Student: An arginine stands out at the end of a row of leucines and alanines on one helix of this target, a bacterial IclR family transcriptional regulator domain-containing protein.

The target is: MSACLVGSVMPLLNSATGQACAAWVPEIQIVPLIDRELRGPGAGKAGLTDWLNCRARWQTVRHEGVARIAGTLVHGIDSVAVPVLDSQGKLAGAITALGLSSVFDSSLEGAPSRLLREAGRALSLRLGYHGQALTTGSAPAKRGRRAKAAPESA

The starting 69-residue minibinder is: MRYRYEEIRKVDEDNDEPNSLTFTPMFFDLDDPEDRKKAEEYLKENAEELKEMFEWFAENDTLLEIDLR

Predicted complex (target, then binder):
């Protein structure tokens, strides 16, 4: 039990890694963790003070493909993180880079964000991720072009 | 930089609740020669695709973390 938690616990709000991960898991899996972090030590350090802020951040992370923290969590440190997805499109991991704010460009257009998105995609492809939706006849909601183009309009 | 990041990672180390987001982290402080050696070993085993990322970040004083389930 403790072996899974020791050294592996990652704040979901107060880390770029955690934000990248939280954006790709169902909320039901993380409700108690988020509730605890919103009340616990360091609450609000990443600018996330309630569930509305969290959901808005997760939407941005999903849209941009990267979570970014610019100096607000640890003074002078910027960070970016991206998810790694498995063959079913589920969260399998993350890649995170951190550097000094003075030289690390954490912007969406910066080299760290771009390189991490490329590396996360490459590692996801190695795990079998190809943007797959369910392969059965039932169409997943709002997934993939082909799944959307082929849903039965019943 | 690594030492400050590790302090953040331990913010809630007394938490014993199950966490579906538990991962096995690998850290690479690319200023540190021992960690560059770890990165080289990781590349041999896993993917040349990550080589450009490691090389760029090694030139730019970064800490990399790769977390996989």
């Amino acid at each position: 039990m403790s072996a899974c938690l020791v050294g592996s616990v990652m704040p979901l709000l107060n880390s770029a890694t955690g934000q990248a991960c939280a954006a790709w898991v169902p909320e039901i899996q993380i409700v108690p963790l988020i509730d605890r972090e919103l009340r616990g030590p360091g609450a609000g350090k990443a600018g996330l003070t309630d569930w509305l802020n969290c959901r808005a951040r997760w939407q941005t992370v999903r849209h941009e493909g990267v979570a970014r923290i610019a100096g607000t969590l640890v003074h002078g440190i910027d960070s970016v993180a991206v998810p790694v997805l498995d063959s079913q499109g589920k969260l399998a991991g993350a890649i995170t880079a951190l550097g000094l704010s003075s030289v690390f460009d954490s912007s969406l257009e910066g080299a760290p964000s771009r390189l991490l998105r490329e590396a996360g995609r490459a590692l996801s492809l190695r795990l079998g991720y190809h943007g797959q939706a369910l392969t059965t006849g039932s169409a997943p909601a709002k997934r993939g072009r082909r799944a959307k183009a082929a849903p039965e309009s019943a | 930089m690594r030492y400050r990041y590790e302090e953040i990672r331990k913010v809630d180390e007394d938490n014993d609740e199950p966490n579906s987001l538990t991962f096995t982290p690998m850290f690479f402080d690319l200023d540190d020669p021992e960690d560059r050696k770890k990165a080289e070993e990781y590349l041999k085993e896993n993917a040349e695709e990550l080589k450009e990322m490691f090389e760029w970040f090694a030139e730019n004083d970064t800490l990399l973390e790769i977390d996989l389930r």

How do they meet?

Tutor: The structures and binding outcomes are computed, not measured, and may be mistaken. That arginine, Arg126, forms a salt bridge with binder Glu49. The binder's third helix covers the nonpolar row, while its second strand pairs with target Ala94, Thr96 and Leu98.

Student: The first mutant has Tyr5Glu, Phe23Tyr, Trp56Arg and Arg69His. On the target, Tyr5 touches Leu98, Trp56 covers Pro112, and Phe23 and Arg69 meet Leu91 and Ala92. What happens?

Tutor: It is a far poorer predicted binder than the start. No reliable bound arrangement emerges, so contacts cannot explain why.

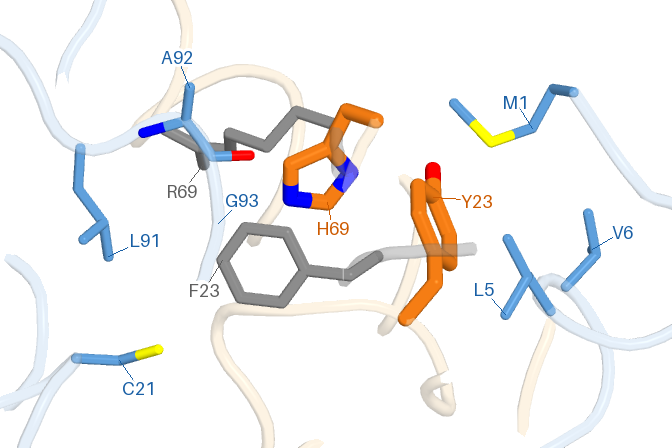
Phe23Tyr and Arg69His near target Leu91 and Ala92, with old side chains gray, new ones orange and target residues blue. The close-ups each come from a single predicted structure, whose polar contacts are dashed; a bond that most other predictions lack is treated as absent in the text.

Student: What about Glu13Pro and Leu68Met? Loop residue Glu13 has no lasting contact, and Leu68 rests on target Val84.

Tutor: This outperforms the start in silico, and both replacements stay. Met68 still touches Val84, and Pro13 gains no partner. Flexible methionine may fit better, or proline may steady the loop.

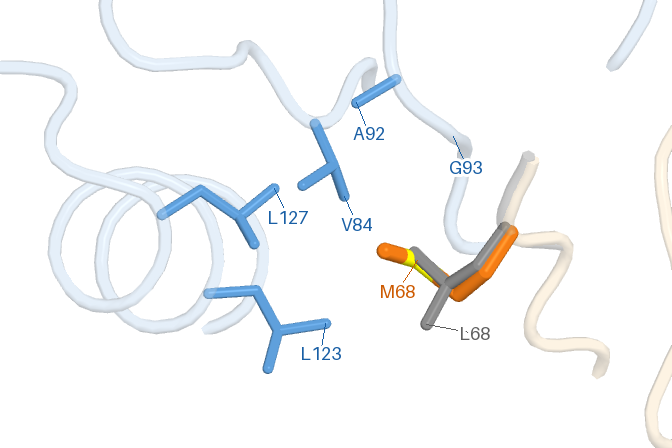
Leu68Met beside target Val84, Leu123 and Leu127.

Student: And the loop replacements Arg4Asp, Ser20Pro and Glu48Pro? Only Ser20 has a steady contact, a hydrogen bond to the backbone of target Gln29.

Tutor: The mutant is a better predicted binder and becomes the best design so far. Pro20 lies against target Gln29, and Pro48 grazes Arg126. The prolines might stiffen their loops into suitable shapes.

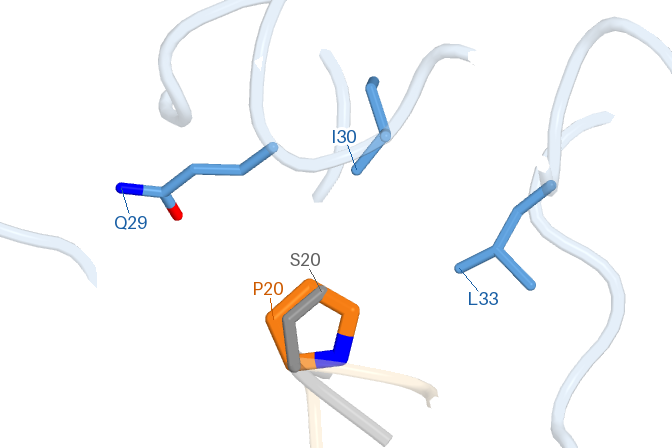
Ser20Pro near target Gln29, Ile30 and Leu33.

Student: Take Arg9Tyr, Asn19Ser and Trp56Tyr. Arg9, in the first helix, now has no regular partner, Asn19 skims target Val9, Met10 and Leu33, and Trp56 covers Ala111, Pro112 and Leu115.

Tutor: It outperforms the best design so far in silico, so all three carry forward. Tyr9 reaches target Met10, Pro11 and Ser15, Ser19 hydrogen-bonds to the backbone of Val6, and Tyr56 keeps tryptophan's partners. The added contacts plausibly explain the gain.

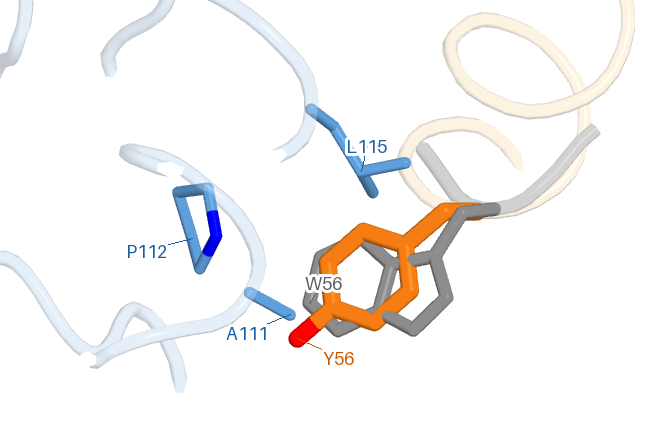
Trp56Tyr against target Ala111, Pro112 and Leu115.

Student: How about Leu63Ser and Glu65Met, in the second strand? The old backbones pair with target Leu98 and Thr96, and Leu63 also leans on Leu98.

Tutor: That is a poorer predicted binder. The pairing survives and Met65 touches target Thr17 and Thr96, but Ser63 gives up the packing against Leu98. Losing that nonpolar cover may be the cost.

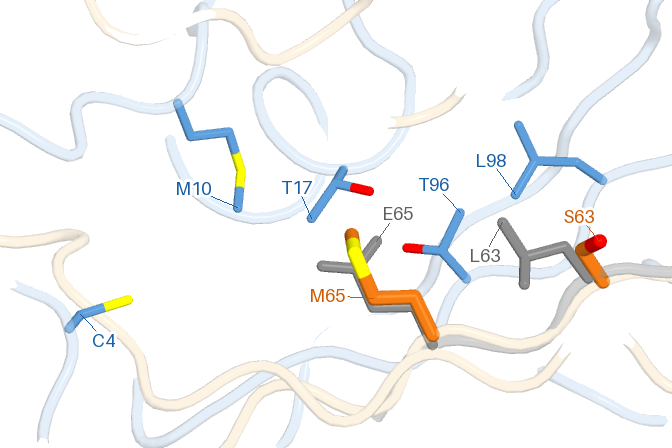
Glu65Met and Leu63Ser near target Thr17, Thr96 and Leu98.

Student: Next are Tyr5Thr, Lys10Leu, Glu49Gln and Leu64Ile. Tyr5 touches target Met10, Lys10 sits near target Lys45, Glu49 bridges to Arg126, and Leu64 meets Ala97.

Tutor: Predicted binding is about level, so none is kept. The binder shifts, losing the Tyr5 contact and the salt bridge, while Ile64 stays on target Ala97. Removing repulsion between the lysines may compensate.

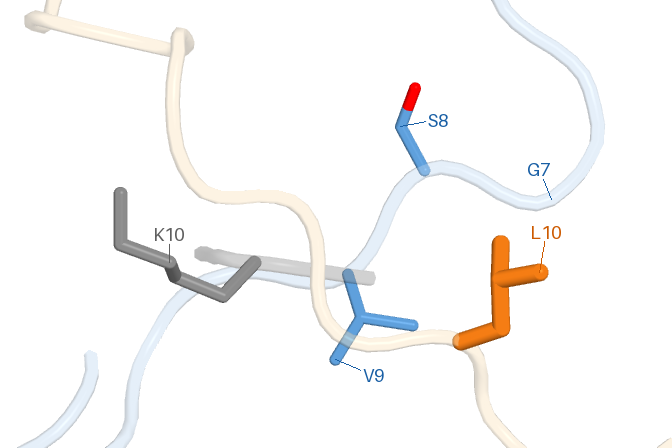
Lys10Leu near target Ser8 and Val9, with the old binder overlaid on the new pose.

Student: What of Glu7Met, Ser19Val, Leu21Trp and Glu65Phe? Glu7 has no steady partner, Ser19 and Leu21 hydrogen-bond to target Val6, and Glu65 pairs with Thr96.

Tutor: This mutant underperforms in silico. The binder moves, both bonds to target Val6 disappear, and Trp21 lands on Leu91, although Phe65 adds packing on Thr96 and Leu98. Valine lacks serine's hydroxyl, and tryptophan may be too bulky for this loop.

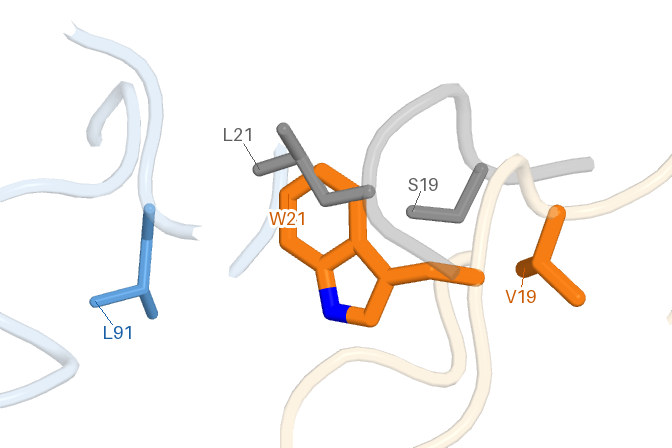
Leu21Trp and Ser19Val with target Leu91, the old binder superimposed on the new pose.

Student: Consider Ser19Ala, Pro20Ser, Phe23Lys and Leu50Phe. On the target, Ser19 bonds to Val6, Pro20 touches Gln29, Phe23 nestles among Val6, Leu91, Ala92 and Gly93, and Leu50 meets Ala119 and Leu123.

Tutor: It underperforms by a wide margin in silico. Lys23 holds no stable contact, Ala19 loses the hydrogen bond, Ser20 leaves target Gln29, and Phe50 trades Leu123 for Ile95. A charge probably suits phenylalanine's nonpolar patch poorly, though its share is uncertain.

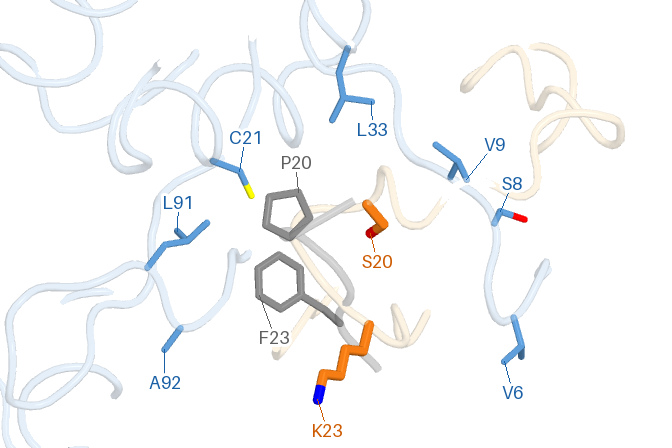
Phe23Lys and Pro20Ser with target Val6, Ser8, Leu33 and Leu91.

Student: And Val11Met, Tyr56Met, Glu65Gln and Arg69Ile? The old residues meet target Val9, the Pro112 patch, Thr96, and Leu91 and Ala92, respectively.

Tutor: The result is a poorer predicted binder. Most partners remain, but Ile69 cannot make arginine's hydrogen bond to the backbone of target Leu91. That may matter, as may losing the ring at binder position 56.

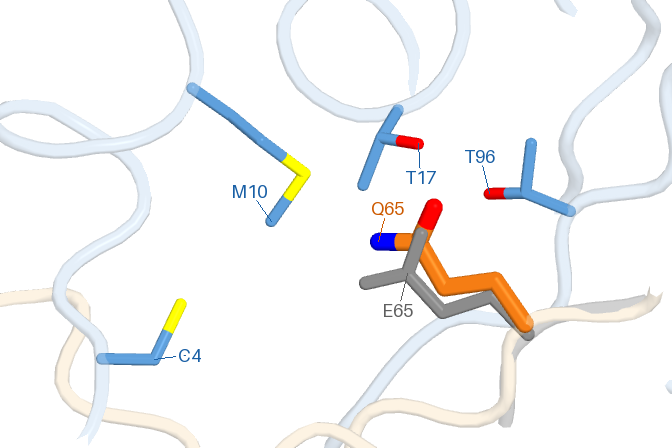
Glu65Gln near target Met10, Thr17 and Thr96.

Student: What do Phe23Pro, Glu52Ser and Arg69Tyr do? Besides packing, Phe23 makes a backbone bond with target Cys4. Glu52 touches target Leu115 near Glu118, and Arg69 bonds to Leu91.

Tutor: They give a far poorer predicted binder. Pro23 and Ser52 lose their contacts, and Tyr69 lies against target Leu91 without bonding to it. Proline has neither an amide hydrogen nor much reach, which could unseat the loop.

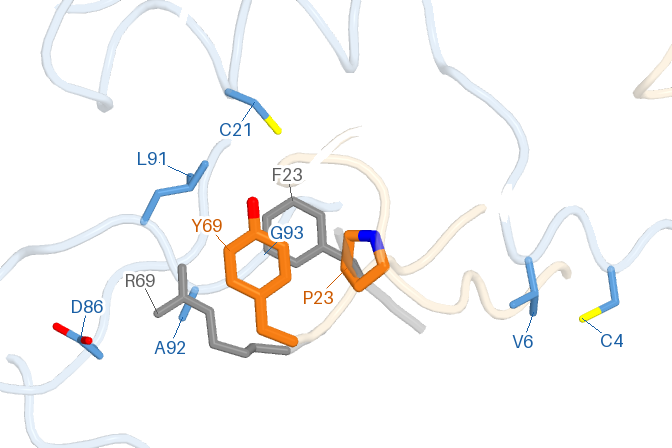
Phe23Pro and Arg69Tyr near target Cys4, Leu91 and Ala92.

Student: Then Ala47Tyr, Leu64Tyr and Asp67Gln? Ala47 grazes target Leu123 and Arg126, Leu64 sits on Ala97, and Asp67 pairs with Ala94.

Tutor: In silico, this underperforms heavily. Tyr47 presses on target Leu123 and Arg126, and both strand positions keep their partners, but binder Thr22 and Phe23 lose contacts with target Cys4, Leu5 and Val6. The added bulk may disturb that loop indirectly.

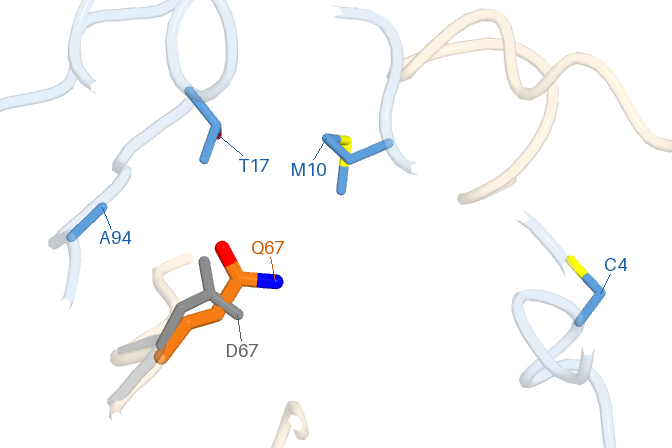
Asp67Gln near target Cys4, Met10 and Ala94.

Student: How do Val11Ile and Met26Leu fare? Val11 touches target Val9, while Met26, in the first strand, has no consistent contact.

Tutor: The mutant is a comparable predicted binder and is not adopted. Ile11 only brushes Val9 and Leu26 gains nothing, so these mild replacements seem tolerated.

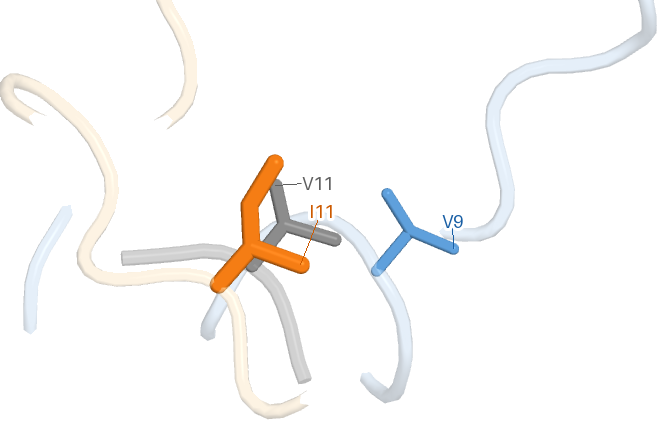
Val11Ile beside target Val9.

Student: What about Pro25Phe and Met53Phe? Pro25 rests on target Ala3 and Cys4, and Met53, in the third helix, on Ile95, Leu115, Leu116 and Ala119.

Tutor: Together they underperform in silico. The binder shifts, Phe25 finds no steady partner, and Phe53 misses target Ile95. Large rigid rings may not fit these spaces.

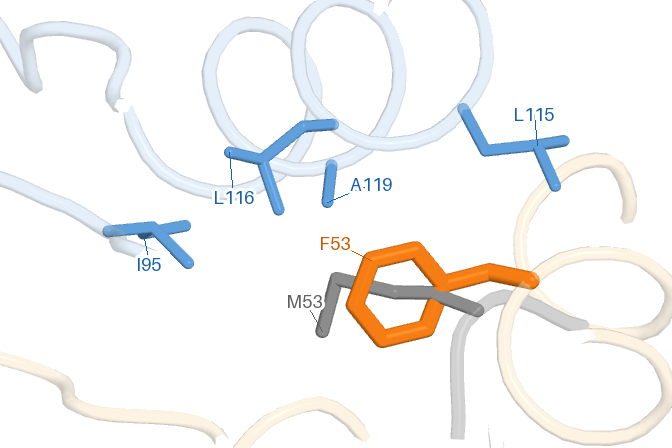
Met53Phe among target Ile95, Leu115, Leu116 and Ala119.

Student: And Tyr42Trp, Leu50Gln and Thr62Phe? Tyr42 skims target Leu123, Leu50 touches Ala119 and Leu123, and Thr62 meets Ala97, Leu98 and Phe104.

Tutor: Predicted binding hardly changes, and the best design so far stands. Trp42 settles on target Leu123, Gln50 on Ala119 and Ala122, and Phe62 on Val103 and Phe104. The new packing may offset losses that include binder Glu49's salt bridge.

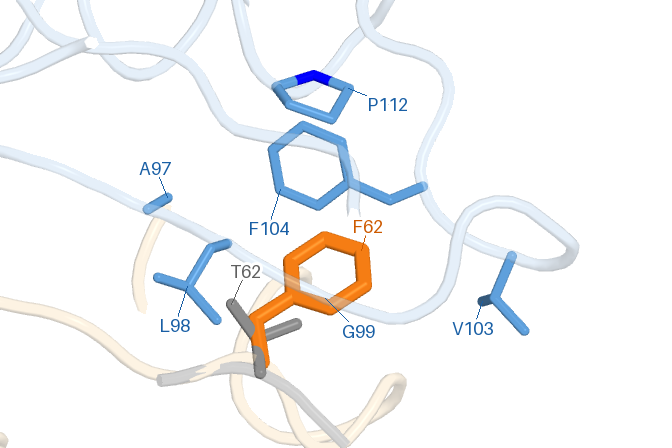
Thr62Phe near target Val103 and Phe104.

Student: Now Arg2Lys, Thr22Gly, Phe23Leu and Ala58Lys. Arg2 and Ala58 lack steady contacts, Thr22 touches target Leu5, and Phe23 bonds to Cys4 and covers the patch around Gly93.

Tutor: This is a better predicted binder, and all four are kept. Leu23 retains only target Val6 and Gly93, and Gly22 releases Leu5, but binder Tyr9, Pro20 and Glu65 gain target Leu73, Leu33 and Met10, respectively. A slimmer, more flexible loop may let its neighbors settle.

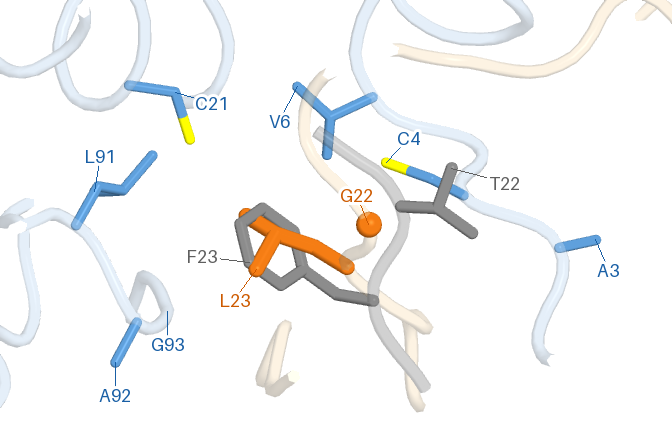
Phe23Leu and Thr22Gly near target Cys4, Val6 and Gly93.

Student: What happens with Tyr9His and Met53Leu? Tyr9 touches target Met10, Ser15 and Leu73 and hydrogen-bonds to Thr17, while Met53 meets Leu116 and Ala119.

Tutor: The mutant underperforms in silico. His9 keeps only target Met10, whereas Leu53 keeps both partners and adds Leu115. Losing tyrosine's reach and hydroxyl looks the likelier cause.

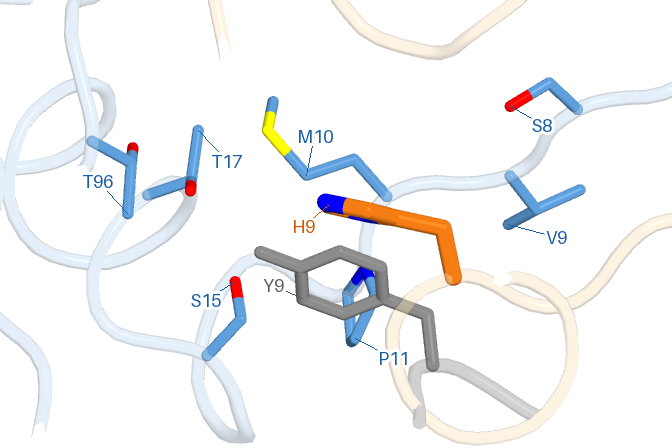
Tyr9His near target Met10, Ser15 and Thr17.

Student: And Ile8Val, Leu23Phe and Met68Gln? Ile8 touches target Val74, Leu23 meets Val6 and Gly93, and Met68 rests on Val84.

Tutor: It is a poorer predicted binder. Val8 only grazes target Val74, Gln68 leaves Val84, and Phe23 touches Leu91, Ala92 and Gly93 but not Val6. A shorter side chain at 8 and a polar one at 68 may weaken packing, so phenylalanine cannot be singled out.

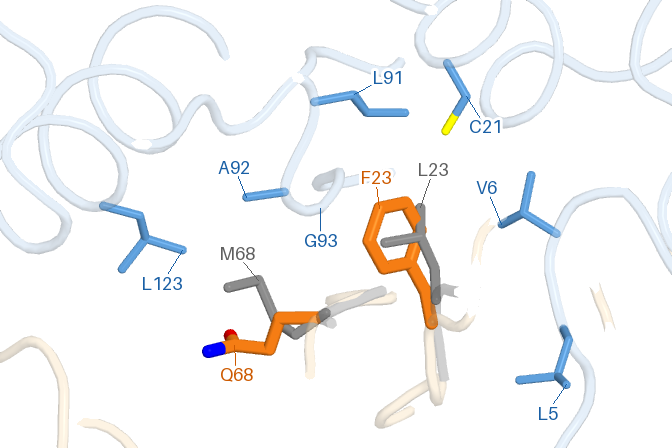
Leu23Phe and Met68Gln near target Leu91, Ala92, Gly93 and Leu123.

Student: Which design is best overall?

Tutor: The mutant that introduces Arg2Lys, Thr22Gly, Phe23Leu and Ala58Lys, a far better predicted binder than the start. It also inherits Arg4Asp, Arg9Tyr, Glu13Pro, Asn19Ser, Ser20Pro, Glu48Pro, Trp56Tyr and Leu68Met.

Its sequence is: MKYDYEEIYKVDPDNDEPSPLGLTPMFFDLDDPEDRKKAEEYLKENAPELKEMFEYFKENDTLLEIDMR

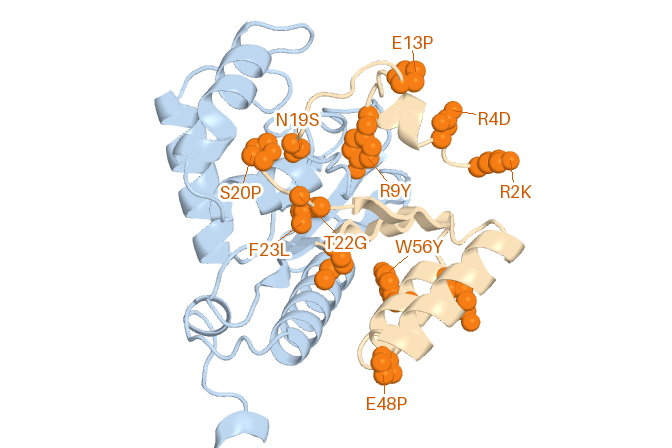
The final complex, with the target pale blue, the binder pale orange and side chains that differ from the start as orange spheres.

Student: So what does this target want from a binder?

Tutor: Replacements come in groups here, so individual preferences are inferences. The predictions favor backbone pairing from binder positions 63, 65, 67 and 69 to target Leu98, Thr96, Ala94 and Ala92. Poorer predicted binders keep that pairing too, so side chains appear to matter: leucine at 63, methionine at 68 against target Val84, and arginine at 69 for Leu91's backbone.

Along the target helix, they favor nonpolar binder Leu50, Met53 and Phe57, an aromatic ring at 56, and Glu49 beside target Arg126, though that bridge seems replaceable. Elsewhere they favor isoleucine at 8, tyrosine at 9, a hydrogen-bonding serine at 19, proline at 20, and leucines at 21 and 23 around target Val6.

They weigh against lysine or proline at 23, polar residues at 63 and 68, and large rings at 21, 25, 47, 53 and 64, even where those rings make new contacts.